The starting design is a 65-residue minibinder that lays its first helix across a mostly helical surface of its target, a DUF302 domain-containing protein from Sulfolobaceae. All structures and outcomes described here are computed predictions, and none has been measured.

Target sequence: MFNVKECKLGFNECVKTLIERIKSSGAEVFAIIDHSENARKVGLSLEPTIVIYFGNPSVGTLLMLHNRHVAYELPLRFLVWSENNVVKIGYRKPSEVGEEYDIRNKELLDKMDKFVEGLLSNL

Starting design: QEDPKYLEGVLEFNLLIFELFAKRFLESKGKMSEEEKDAFYDFIEENAKLILKLMKDLEEAKKKQ

Computed backbone of the complex, before any changes:
């Protein structure tokens, strides 16, 4: 299931805040894909749309040792986009991904859910 | 001021990372290179420092409620 939350901040401020929170949490930002910039490069217009790829290699490795196929879903991602002047954040809950890949470490998945929800708190 | 929900979620997650990573180290250290062991020690030191900082920040955030 894909979850969507409205961000109360402007687009650039929302992205900046998410990146700062991720870095302060001990996680890394591995990549940022700017779909609207990519669209502009080929002469097309898309309202601001980016994907932030983030995570913790130690946690990712533990999940992959349980089921290597989960590597296809890692690292974690936030989709951030502007739609009619409303900024939105999209993500998949780690526990839902874990269930799809038969990852049975419920405590880890619950903590990952709370971690992601904490990153989004009061945004 | 940091949000207590953010601080609690991040702290709890980092505590679990510490526990899981330490357990994996104990299970694997006989098979680890010295370079891999050094990387583990660097990681756990940084994780411990972050945990301590998060604990302090959470305490401060709760005092301001």
């Amino acid at each position: 299931m894909f979850n969507v939350k409205e961000c109360k901040l402007g687009f650039n401020e929302c992205v900046k805040t998410l990146i700062e929170r991720i870095k302060s949490s001990g996680a890394e930002v591995f990549a940022i894909i700017d779909h609207s910039e990519n669209a502009r490069k080929v002469g097309l217009s898309l309202e601001p749309t980016i994907v932030i790829y983030f995570g913790n290699p130690s946690v990712g490795t533990l999940l992959m040792l349980h089921n290597r196929h989960v590597a296809y879903e890692l690292p974690l991602r936030f989709l951030v986009w502007s739609e009619n002047n409303v900024v939105k954040i999209g993500y998949r809950k780690p526990s839902e991904v874990g269930e799809e890949y038969d990852i049975r470490n419920k405590e880890l998945l619950d903590k990952m859910d709370k971690f992601v929800e904490g990153l989004l708190s009061n945004l | 001021q940091e949000d207590p929900k953010y601080l609690e979620g991040v702290l709890e997650f980092n505590l679990l990372i510490f526990e899981l990573f330490a357990k994996r180290f104990l299970e694997s250290k006989g098979k680890m290179s010295e370079e891999e062991k050094d990387a583990f020690y660097d990681f756990i030191e940084e994780n411990a420092k972050l945990i301590l900082k998060l604990m302090k920040d959470l305490e401060e955030a709760k005092k301001k409620q």

Near the binder's N-terminus, D3 hydrogen-bonds to target S121 and N122, while Y6 rests against target R21, G118 and L119. In the middle, binder V10, F13, L16 and I17 cover a patch that includes target V59, L108 and F115, and binder E12 forms a salt bridge with target K111. Farther along, binder L20, F21 and R24 meet the surface around target S58 and L62.

Each variant changes binder residues in the parent, the best design so far, and is compared with it.

## Variant 1

Q: What does Y6->N/N14->Q/L20->M do to the starting design?

A: It ranks far worse. In the parent, Y6 and N14 hydrogen-bond to the target backbone and L20 touches target L62. The variant cannot be placed reliably. Losing the aromatic ring is a plausible cause, but the changes are not separated.

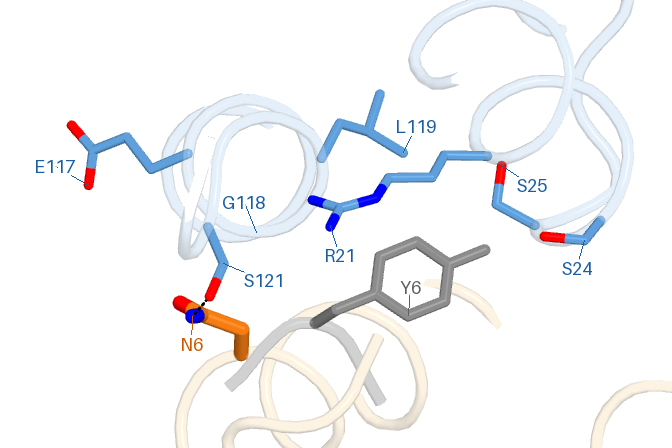
Y6->N near target R21, S25, G118 and L119, with the old side chain gray, the new one orange and target residues blue. These views use one predicted model apiece and draw its polar contacts as dashes; the text counts only contacts that most of the models share.

## Variant 2

Q: How does D3->S fare in the N-terminal loop?

A: It scores below the parent. Serine keeps the hydrogen bond to target S121 but loses the one to N122, perhaps because it is shorter. A new salt bridge from binder E2 to target R21 apparently does not compensate.

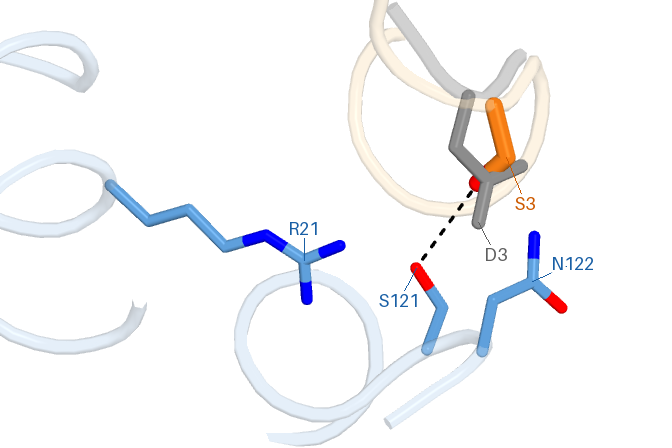
D3->S beside target R21, S121 and N122.

## Variant 3

Q: What follows from L50->M in the second helix?

A: This is a poorer predicted binder. Leucine only grazes target S24, S25 and G26, whereas methionine settles against S24. Elsewhere, binder L16 loses touch with target E107, though these small shifts do not clearly explain the drop.

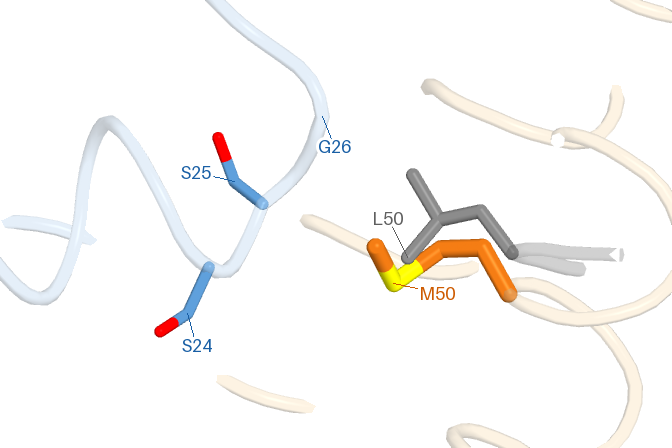
L50->M beside target S24, S25 and G26.

## Variant 4

Q: How does the central change F13->L compare?

A: It ranks better and becomes the parent. Phenylalanine contacts target V59, K111, M112 and F115. Leucine keeps only K111 and F115, while binder F21 gains target L62. The smaller hydrophobic side chain may let the helix seat more comfortably.

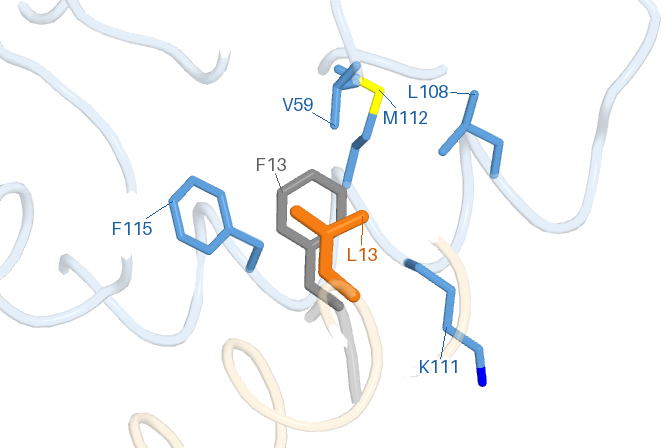
F13->L among target V59, K111, M112 and F115.

## Variant 5

Q: What happens with D3->M/G9->A/L13->N?

A: The variant scores far below the parent, with no dependable placement on the target. Methionine cannot reproduce the hydrogen bonds of D3, alanine adds bulk where G9 skims the target, and asparagine puts a polar group where L13 meets target F115. Any of these could contribute.

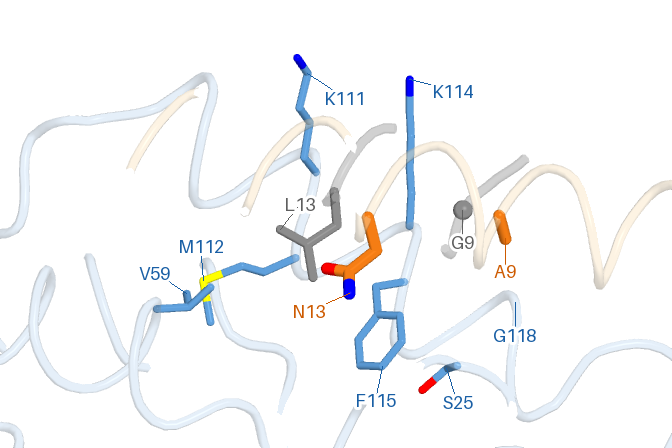
L13->N and G9->A near target K111, K114 and F115.

## Variant 6

Q: Where does Q1->L/E12->H/L50->K rank?

A: It ranks far worse, and its position on the target is uncertain. In the parent, Q1 touches target R21, L50 sits at the rim, and E12 forms salt bridges with target K111 and K114. Removing that negative charge may hurt, though it is not tested alone.

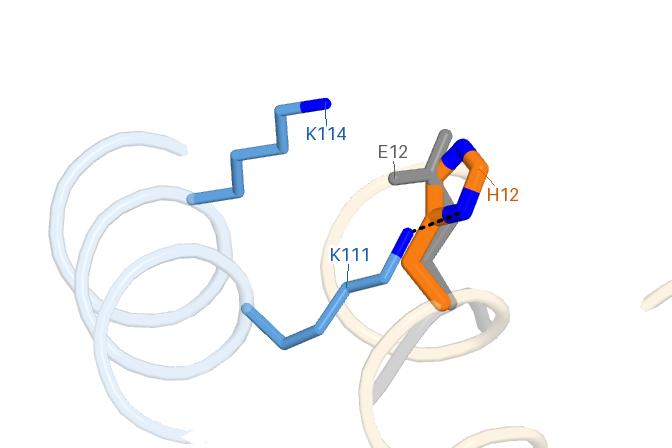
E12->H beside target K111 and K114.

## Variant 7

Q: What is the effect of E12->Q/I17->R/F21->T?

A: The result is a far poorer predicted binder, without a trustworthy bound arrangement. Glutamine removes the charge facing the target lysines, arginine brings a charge where I17 meets target V59, and threonine replaces the ring against target S58 and L62. Both charge pairing and hydrophobic packing probably suffer.

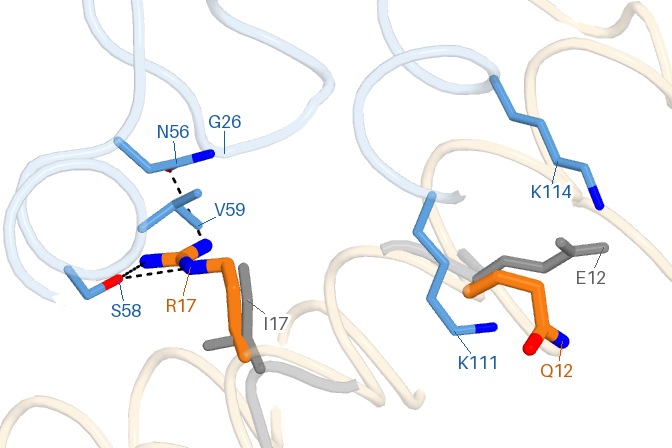
I17->R and E12->Q near target S58, V59, K111 and K114.

## Variant 8

Q: How does V10->I/F21->T/F43->L turn out?

A: It scores far below the parent and cannot be positioned with confidence. In the parent, V10 lies against target S25 and F115, and both F21 and F43 touch target S58. Crowding at position 10 or loss of the rings could be responsible.

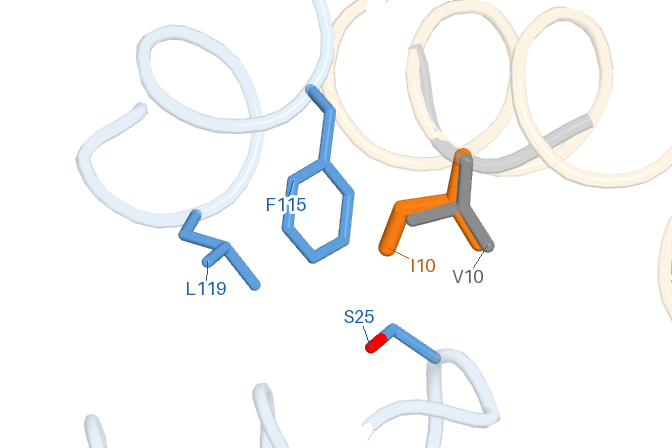
V10->I near target S25, F115 and L119.

## Variant 9

Q: What does F21->M do on its own?

A: It gives a better predicted binder and is carried forward. Methionine keeps target S58 but gives up L62, which binder R24 now contacts. Binder Y6 also loses its hydrogen bond to the target S25 backbone. A flexible nonpolar chain may suit this spot better than a rigid ring.

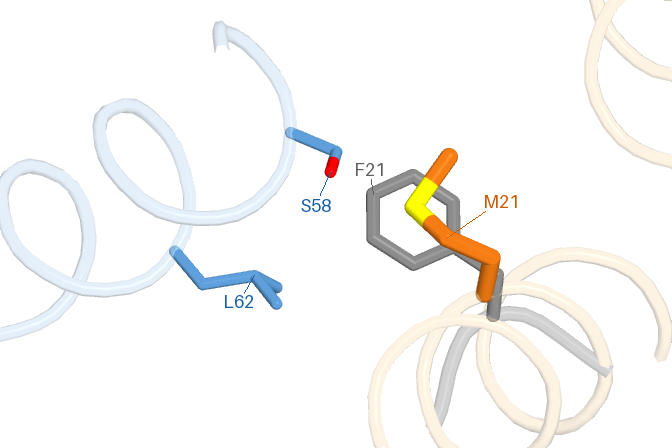
F21->M beside target S58 and L62.

## Variant 10

Q: How does the charge reversal E19->K compare?

A: It ranks about the same, so the parent stays. Glutamate has no lasting target contact and lysine only brushes target E107, which suggests that this position contributes little.

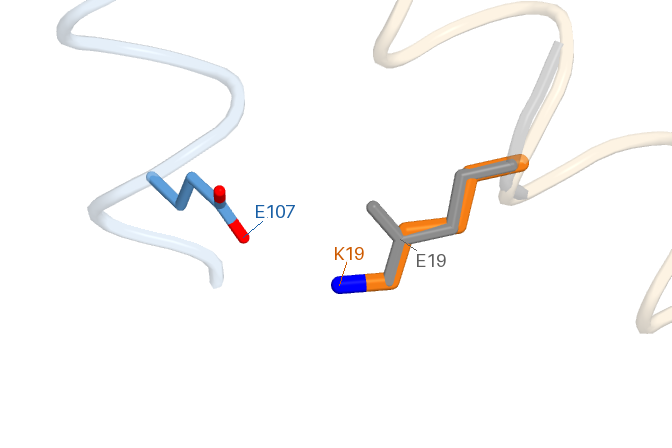
E19->K near target E107.

## Variant 11

Q: What comes of L16->V/M21->F/R24->K?

A: The variant ranks worse. Valine retains the contacts with target E107, L108 and K111, and phenylalanine regains target L62, but lysine loses the hold R24 has on L62. Binder E19 also ends up near the like-charged target E107. Undoing the favorable methionine plausibly accounts for part of the drop.

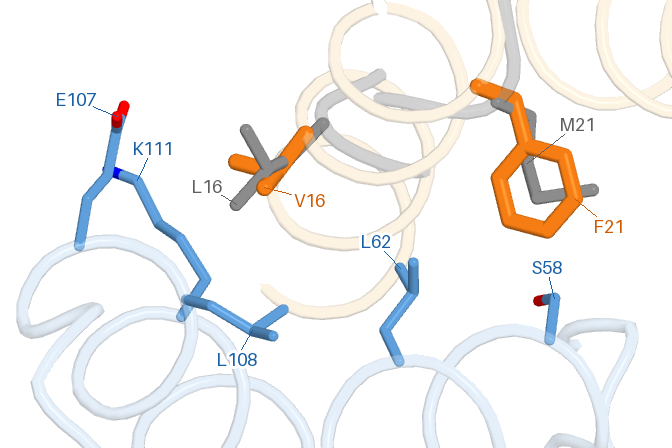
L16->V and M21->F near target S58, L62, E107, L108 and K111.

## Variant 12

Q: How does K5->E/L13->F/L16->Q fare?

A: It is a poorer predicted binder. Binder position 5 loses target E117 and gains a hydrogen bond to target S121. Phenylalanine again reaches target V59 and M112, while glutamine leaves target L108, which binder L20 picks up. The result fits the earlier preference for L13, although the other changes may matter too.

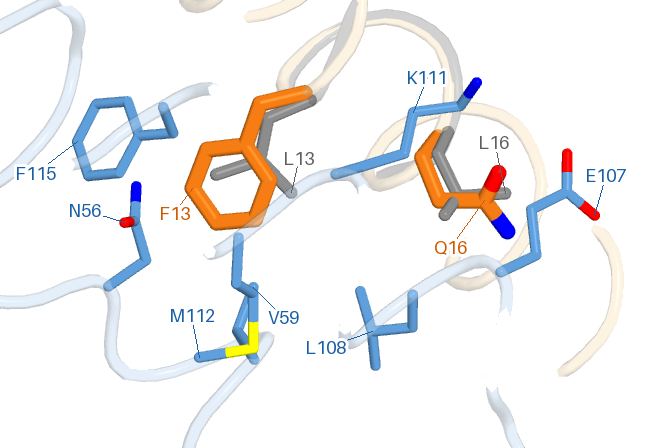
L13->F and L16->Q near target V59, L108, K111, M112 and F115.

## Variant 13

Q: What does the charge reversal E8->K do?

A: It scores below the parent. Neither side chain steadily touches the target, yet binder E12 loses its salt bridge to target K114. A lysine one helical turn from E12 may compete for its charge or repel the target lysine.

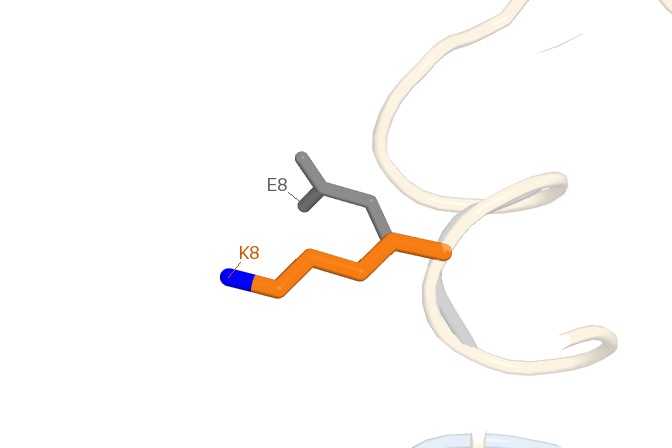
E8->K, with no target residue close enough to be drawn.

## Variant 14

Q: Where does G9->N/V10->S/S28->N rank?

A: It ranks far worse. Where glycine hardly meets the target, N9 presses against target K114 and hydrogen-bonds to its backbone. Binder S10 keeps target S25 but loses F115, and position 28 stays out of contact. Binder E12 loses its bridge to target K114 and binder R24 leaves target L62, although binder L20 and L50 gain contacts. Added bulk at position 9 may shift the helix.

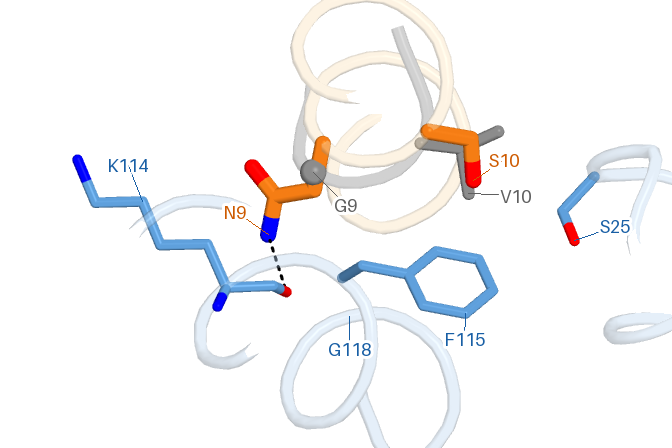
G9->N and V10->S near target S25, K114, F115 and G118.

## Variant 15

Q: What happens with Y6->F/V10->S/E34->Q?

A: It scores above the parent and replaces it. Phenylalanine gives up the hydrogen bond to the target R21 backbone, but stays against R21, G118 and L119 and adds S25. Serine again keeps target S25 without F115, and position 34 has no steady contact before or after. The ring seems to matter more than its hydroxyl, though no single change can be credited. V10->S alone now looks unlikely to explain variant 14.

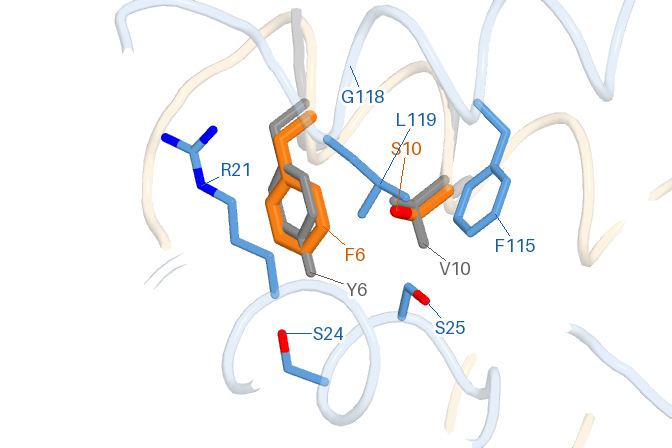
Y6->F and V10->S near target R21, S25, F115, G118 and L119.

## Variant 16

Q: How does F6->L/I17->A/L20->M compare?

A: It is a far poorer predicted binder. Leucine loses target S25, and alanine only skims the surface where I17 rests on target N56 and V59. Methionine keeps target L62 and adds L108, while binder R24 loses L62. The smaller side chains at positions 6 and 17 probably leave the interface underfilled.

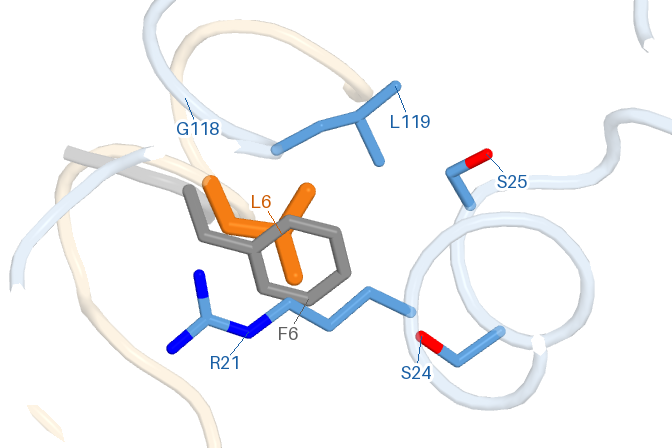
F6->L near target R21, S25, G118 and L119.

## What the predictions favor

The best design is variant 15, which carries Y6->F/V10->S/F13->L/F21->M/E34->Q relative to the start. It ranks far better than the starting design, and its interface is confidently predicted.

Final design: QEDPKFLEGSLELNLLIFELMAKRFLESKGKMSQEEKDAFYDFIEENAKLILKLMKDLEEAKKKQ

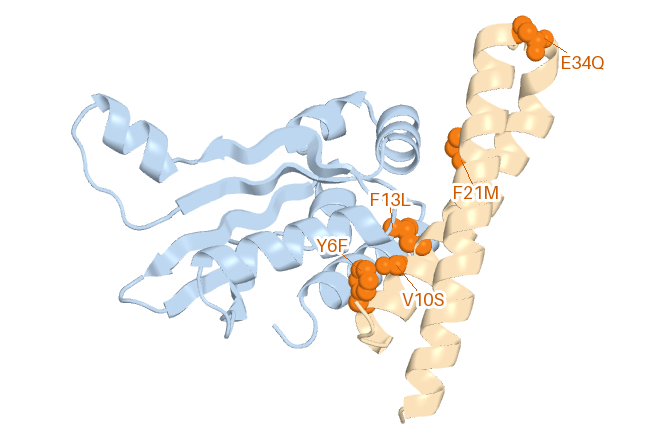
The final complex, with the target pale blue, the binder pale orange and side chains that differ from the start as orange spheres.

The predictions favor a binder helix with a well-fitted hydrophobic face. The clearest preferences, from single changes, are leucine over phenylalanine at position 13, against target K111 and F115, and methionine over phenylalanine at 21, against target S58. Combined changes suggest an aromatic ring at 6 for target R21, G118 and L119, glycine at 9, and substantial aliphatic side chains at 16 and 17 for target L108 and V59. Serine is tolerated at 10.

Around this core, the favored design keeps D3 for hydrogen bonds to target S121 and N122, N14 for the target S25 backbone, E12 for target K111 and K114, and L20 and R24 against target L62. The predictions disfavor serine at binder position 3, lysine at 8 and methionine at 50 and, less certainly, polar or undersized replacements at 6, 13, 16, 17 and 21.